Scientist: The target is the DNA-binding protein HU from Gammaproteobacteria: MRKPELAAAIADRTGLTREKASEVITAVTDQISAAAARGEDVTLIGFGTFNIRNREARDGRNPQTGAAIRIPASKTVGFKAGKALKEQIT

The starting design is a 65-residue minibinder: SALEAIKAIKKATIELAVEGMFAYEILKNSDSKKDKKAAKELAKSMIEIFDMFNKRLEELEAELD

Predicted complex (target, then binder):
């Protein structure tokens, strides 16, 4: 299901316009992105958890060229399905 | 590059999880038996994709270490 179809389905269920439903999807995405930028895990109850890993700035190598590079500090985002979601598919 | 791929996976992970959660809830709560079955298939597919993304992140992070 693509985002426009999803927005339509949300609008139908909630009484929102499609435009407002699309804004809701984006707002949720933006808030999770903001929490990730702060290094904060986000749990969606009954679904799963975004796990944020902080990587310190360090020296490294470009894997294609072998050249020395400065690797900036960064945060990576993984997602782990929660027990409730995994049990739904058994 | 590894850094570009890590950024792409971050974006894809967040978008898939948010959009997938909404789609899953809609299908799961449908009166249709077909839609409830589709909800289970969607959940299974999402879990497999998230596991693949997490594994790829570990590989990319190791390349930068």
């Amino acid at each position: 299901m693509r985002k426009p179809e999803l927005a339509a389905a949300i609008a139908d269920r909630t009484g929102l316009t499609r435009e407002k439903a699309s804004e809701v999807i984006t707002a949720v995405t933006d808030q999770i992105s903001a929490a990730a930028a702060r290094g904060e895990d986000v749990t969606l109850i009954g679904f799963g958890t975004f796990n944020i890993r902080n990587r310190e700035a360090r020296d490294g190598r470009n894997p294609q060229t072998g050249a020395a590079i400065r690797i900036p500090a960064s945060k990576t985002v993984g997602f782990k399905a929660g027990k409730a979601l995994k049990e739904q598919i058994t | 590059s590894a850094l570009e791929a890590i950024k792409a996976i971050k974006k894809a992970t967040i978008e898939l999880a948010v959009e997938g959660m909404f789609a899953y809830e809609i299908l799961k709560n449908s009166d249709s038996k077909k839609d409830k079955k589709a909800a289970k298939e969607l959940a299974k597919s999402m879990i497999e994709i998230f596991d693949m993304f997490n594994k790829r992140l570990e590989e990319l992070e190791a390349e930068l270490d």

Where do they meet?

Colleague: Every structure and outcome here is computed, and nothing has been measured. The binder's first helix lies across a hydrophobic surface that includes target L6, I10, V28, F47 and F50. Its second helix covers target F79, L85 and I89, then ends in acidic residues beside target R53, R55 and R58. Each trial makes one swap in the best design so far, the parent sequence.

Scientist: What does K7E do in the binder's first helix?

Colleague: It is predicted to improve binding, and joins the parent sequence. Neither lysine nor glutamate holds a lasting contact with the target, so direct contacts don't explain the gain. Less positive charge may suit this basic target.

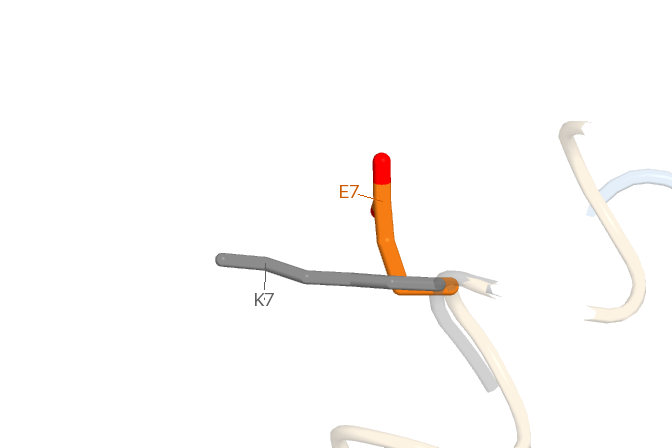
Binder swap K7E, with the old side chain gray and the new one orange; target residues, blue in close-ups, are too distant to be drawn here. The close-ups each come from a single predicted structure, whose polar contacts are dashed; a bond that most other predictions lack is treated as absent in the text.

Scientist: And I6M, next door?

Colleague: Computed binding goes down. Isoleucine rests against target T76, whereas methionine only grazes it. The more flexible side chain probably settles less well on that strand.

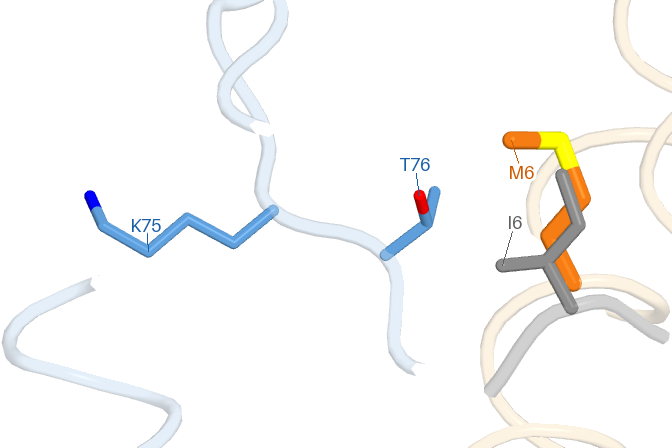
Binder swap I6M beside target K75 and T76.

Scientist: How does F22W fare, further along that helix?

Colleague: It is strongly disfavored by the calculation. Phenylalanine sits among target L6, I10, I25 and V28, a hydrophobic pocket between helices. With tryptophan the binder has no reliable placement, which suggests the larger ring doesn't fit.

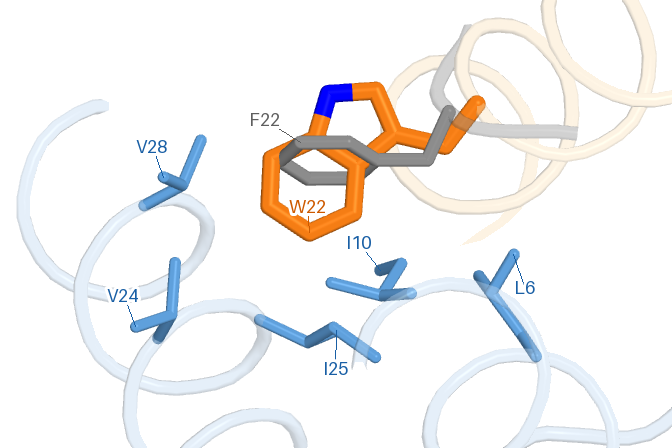
Binder swap F22W with target L6, I10, V24, I25 and V28.

Scientist: What about F22L?

Colleague: The predicted effect is also strongly negative, and the binder's position is again uncertain. Leucine is hydrophobic but smaller, and lacks the flat ring. Taken together, these swaps suggest the pocket needs phenylalanine's size and shape.

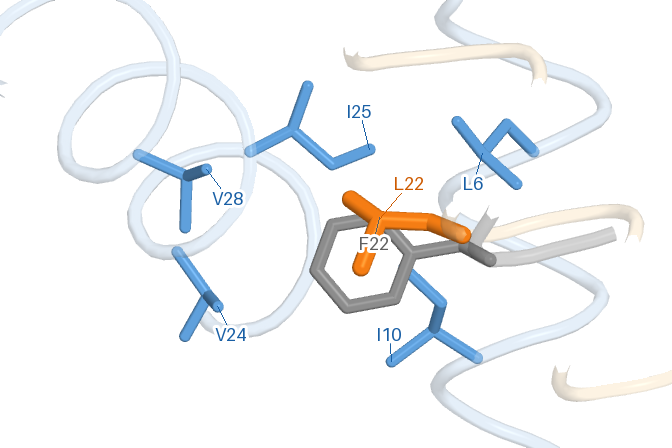
Binder swap F22L with target L6, I10, V24, I25 and V28.

Scientist: Back at position 6, what comes of I6Y?

Colleague: It is predicted to impair binding severely. No dependable complex emerges, so tyrosine's contacts are unknown. Given the methionine result, compact, branched isoleucine may best match the space beside target T76.

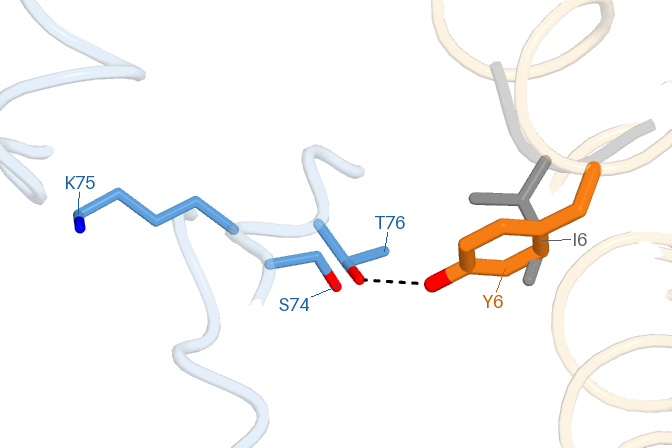
Binder swap I6Y near target S74, K75 and T76.

Scientist: What happens with I26T?

Colleague: Computed binding drops sharply. Isoleucine covers A9 and I10 on a target helix, while the threonine variant cannot be placed with confidence. Threonine keeps the branching but is smaller and polar, so it probably covers this hydrophobic patch poorly.

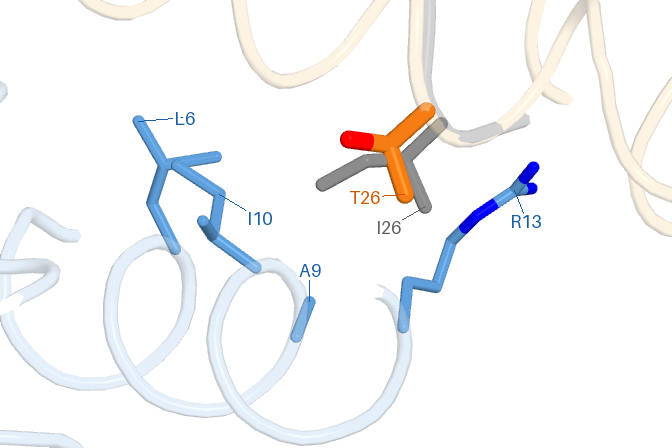
Binder swap I26T with target L6, A9, I10 and R13.

Scientist: And K10N?

Colleague: The modelled interface improves, and the swap is carried forward. Lysine simply leans on target V77. Asparagine touches target T76 and V77 and hydrogen-bonds to the backbone of K75 and V77. Its short amide can both donate and accept hydrogen bonds, which likely suits an exposed strand edge. Elsewhere, binder I26 gains a backbone hydrogen bond with target R13.

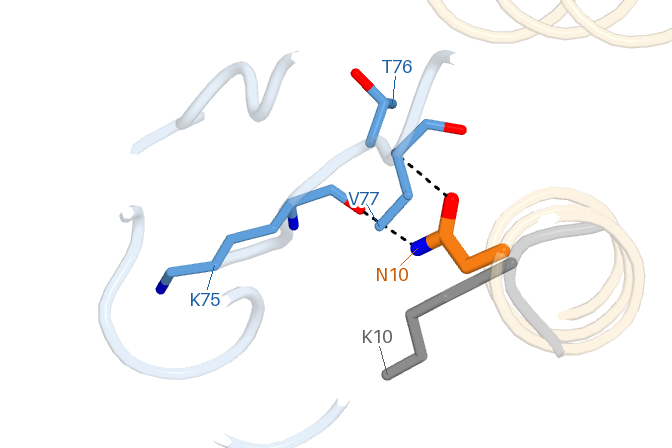
Binder swap K10N beside target K75, T76 and V77.

Scientist: What does L64K do at the end of the second helix?

Colleague: The predicted effect is negative. Binder L64 has a backbone hydrogen bond with target R58; lysine loses it and only brushes target P72. Binder L3 also loses its contact with P72. A positive charge may be unwelcome near the target's arginines.

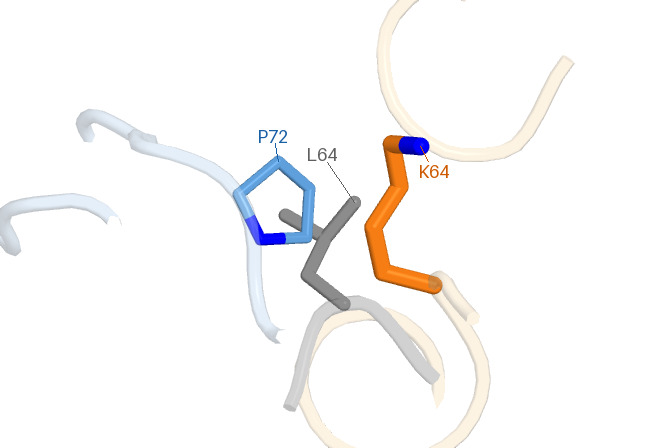
Binder swap L64K near target P72, with the old binder laid onto the new pose.

Scientist: How about N10E?

Colleague: The modelled interface deteriorates badly. Glutamate still touches target V77, but the hydrogen bonds to the K75 and V77 backbone disappear. It is longer and its carboxylate cannot donate a hydrogen bond, supporting the idea that asparagine's amide is what counts here.

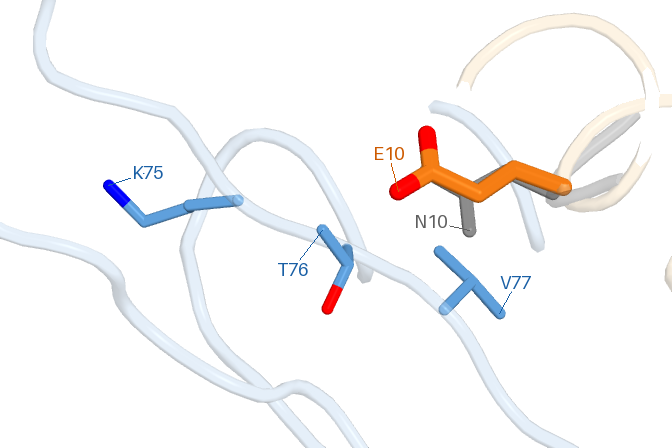
Binder swap N10E beside target K75, T76 and V77.

Scientist: What is the result of V18Y, midway along the first helix?

Colleague: The calculation heavily disfavors it. Valine nestles against target V28, and with tyrosine no convincing bound arrangement appears. The helices probably approach too closely here to admit a large ring.

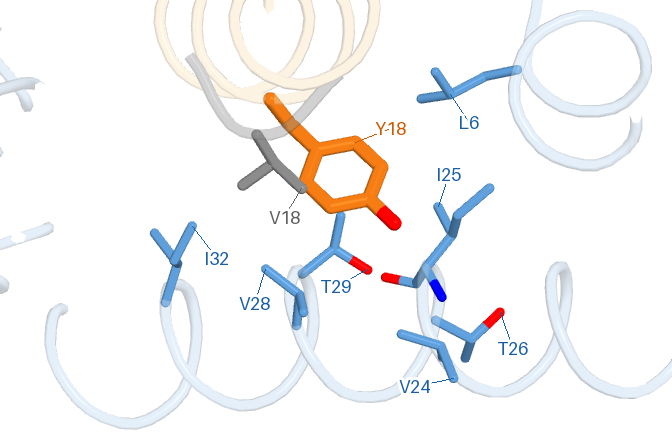
Binder swap V18Y with target residues including I25, V28, T29 and I32.

Scientist: And Y24V?

Colleague: Computed binding goes down. Tyrosine lies against target F47, L85 and Q88 and hydrogen-bonds to Q88. Valine scarcely reaches Q88, and binder A43 loses its contact with target L85. Reach seems to matter, though this swap can't separate the ring's contribution from the hydrogen bond's.

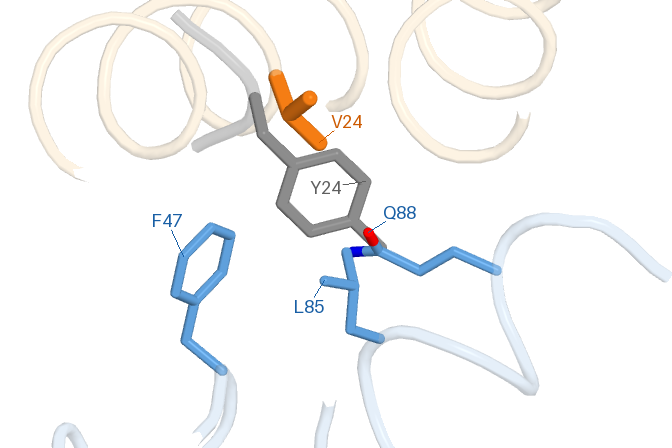
Binder swap Y24V with target F47, L85 and Q88.

Scientist: What does L3I do?

Colleague: Predicted binding is essentially unchanged, so the parent sequence keeps leucine. Both isomers rest on P72 in a target loop, which seems indifferent to where the side chain branches.

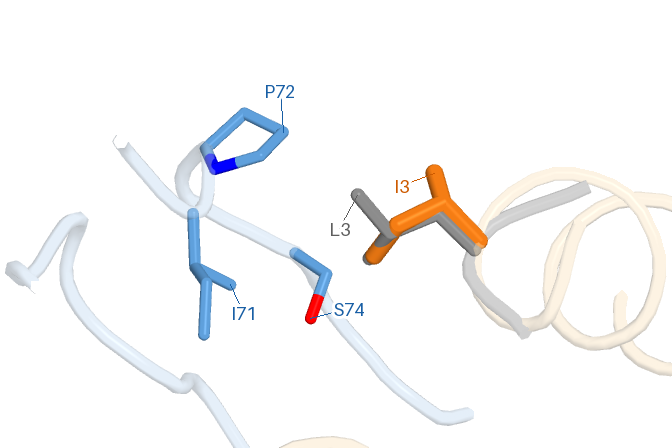
Binder swap L3I near target I71, P72 and S74.

Scientist: How does I47F fare in the second helix?

Colleague: It is predicted to impair binding greatly. Isoleucine fits among target A81, L85, K86 and I89, and phenylalanine keeps all but K86. That loss alone hardly explains so large an effect, but the rigid ring may crowd the site.

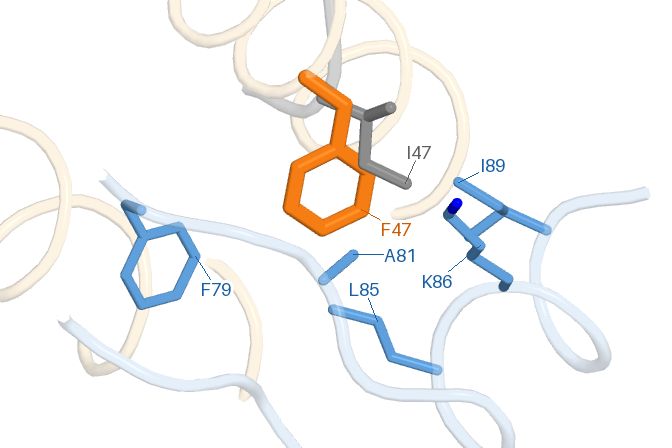
Binder swap I47F with target F79, A81, L85, K86 and I89.

Scientist: And D65N, at the binder's tip?

Colleague: The predicted effect is about neutral, and aspartate stays. Its salt bridge with target R55 gives way to glancing contacts with R55 and R58. An ion pair at a probably mobile chain end may contribute little.

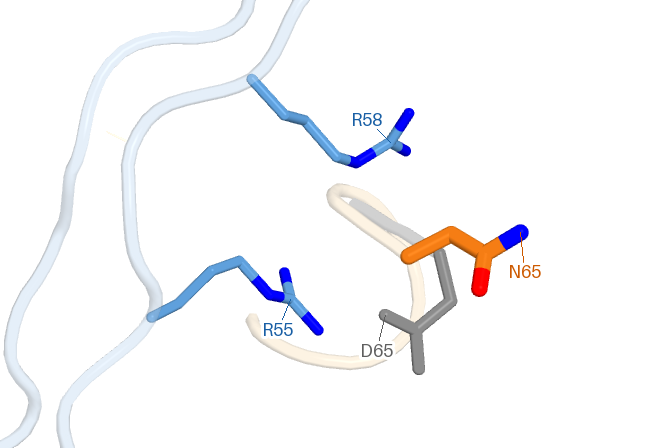
Binder swap D65N beside target R55 and R58.

Scientist: What about L57F?

Colleague: Computed binding holds level, so the swap isn't kept. Leucine touches target T76, and phenylalanine reaches V77 as well. However, among other shifts, binder E61 loses its hydrogen bond and packing with T76, so gains and losses may cancel.

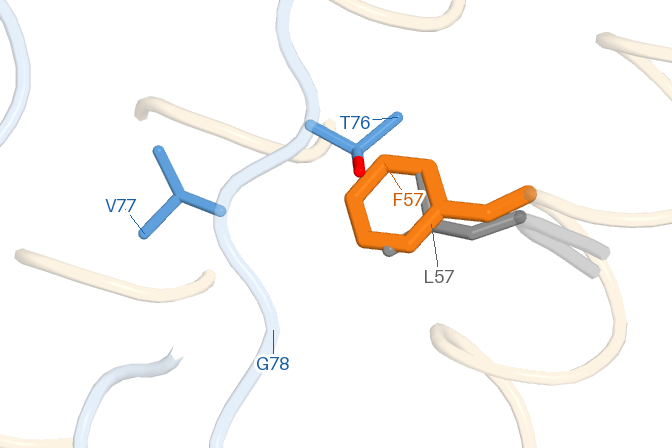
Binder swap L57F with target T76, V77 and G78.

Scientist: What comes of M46L?

Colleague: It is favored by the calculation and enters the parent sequence. Both residues lie against target F47. Elsewhere, binder L3 gains contact with target S74, while binder L64 loses its backbone hydrogen bond with target R58. These contacts give no clear reason, though leucine may offer similar packing with less flexibility to lose.

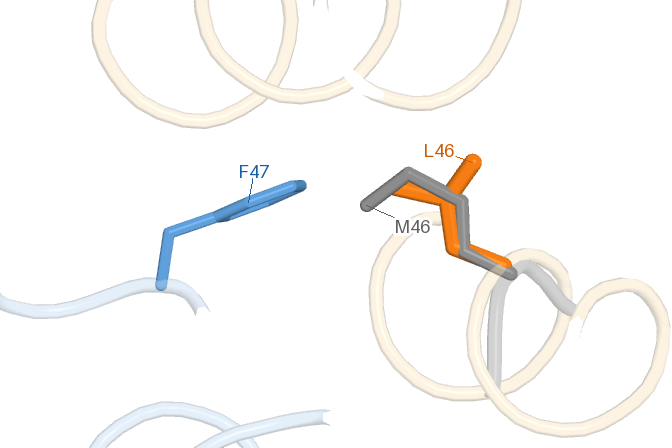
Binder swap M46L beside target F47.

Scientist: And L46F at the same position?

Colleague: Computed binding falls steeply. Leucine's contact with target F47 is lost, and phenylalanine finds no stable partner on the target. The spot seems to accommodate aliphatic chains, leucine better than methionine, but not a bulky ring.

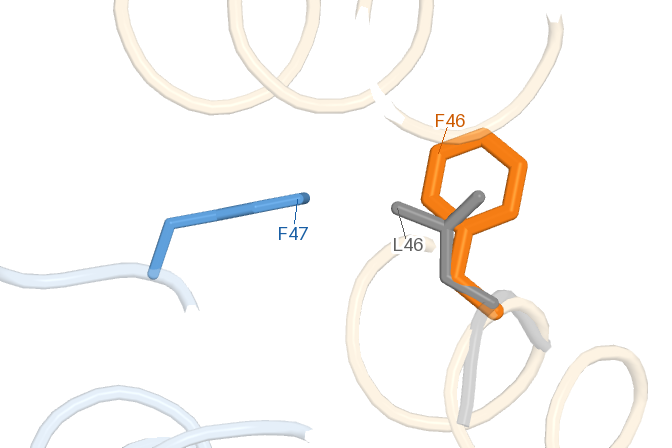
Binder swap L46F beside target F47.

Scientist: How does L64A turn out?

Colleague: The modelled interface deteriorates. Leucine only skims target I71, P72 and S74. Alanine regains the backbone hydrogen bond with target R58, but binder L3 loses target S74. Since lysine here also disturbed L3, leucine may help hold the binder's ends against this part of the target.

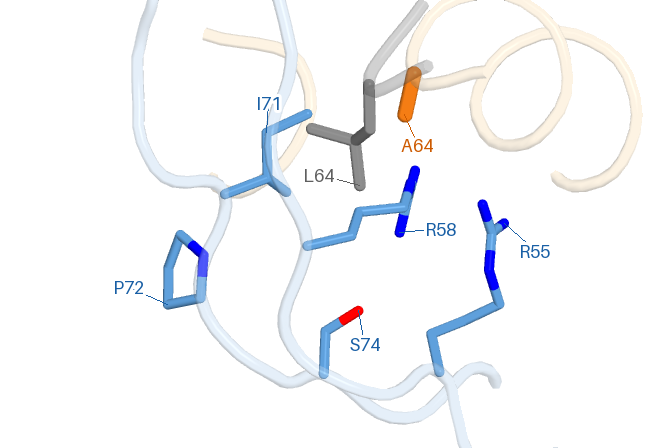
Binder swap L64A with target R55, R58, I71, P72 and S74.

Scientist: What does G20M do in the first helix?

Colleague: It makes no real difference to predicted binding, and glycine remains. Either residue only grazes target F47, so the added side chain probably finds little surface to cover.

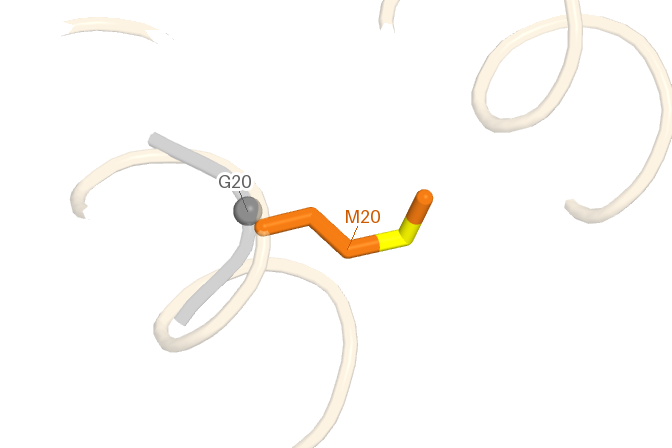
Binder swap G20M, with no target residue close enough to be drawn.

Scientist: Which design comes out best overall?

Colleague: The one carrying K7E, K10N and M46L: SALEAIEAINKATIELAVEGMFAYEILKNSDSKKDKKAAKELAKSLIEIFDMFNKRLEELEAELD

Its predicted binding is far better than the starting design's, and its interface is modelled with confidence.

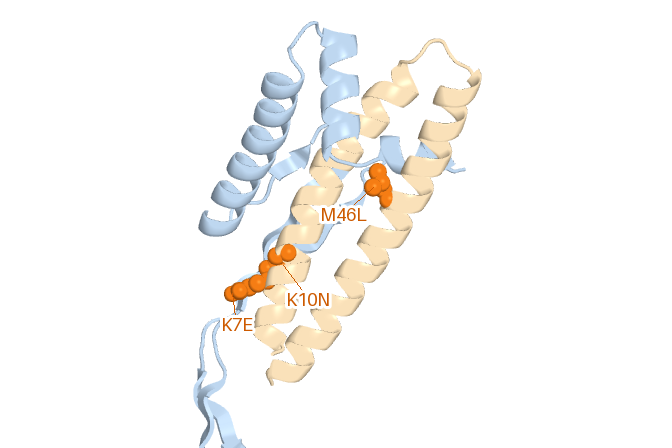
The whole final complex, with the target pale blue, the binder pale orange, and binder E7, N10 and L46 as orange spheres.

Scientist: So what does this target want from a binder?

Colleague: The predictions favor a closely fitted hydrophobic face. On the binder's first helix, that means small V18 against target V28, F22 in the pocket between helices, nonpolar I26 over target A9 and I10, and Y24 reaching target F47, L85 and Q88. On the second, aliphatic L46 and I47 suit target F47 and the patch around target L85. Binder I14, A17, M21 and F50 extend this face, though no swap tests them.

Along the target's strand, the predictions favor asparagine at binder position 10 to hydrogen-bond with the backbone, and isoleucine at 6. They also prefer glutamate to lysine at 7, and leucine to lysine or alanine at 64. Positions 3, 20, 57 and 65 tolerate the swaps tried.

They disfavor bulkier aromatic side chains at binder positions 6, 18, 22, 46 and 47, smaller ones at 22, 24 and 26, and charged replacements for the amide at 10.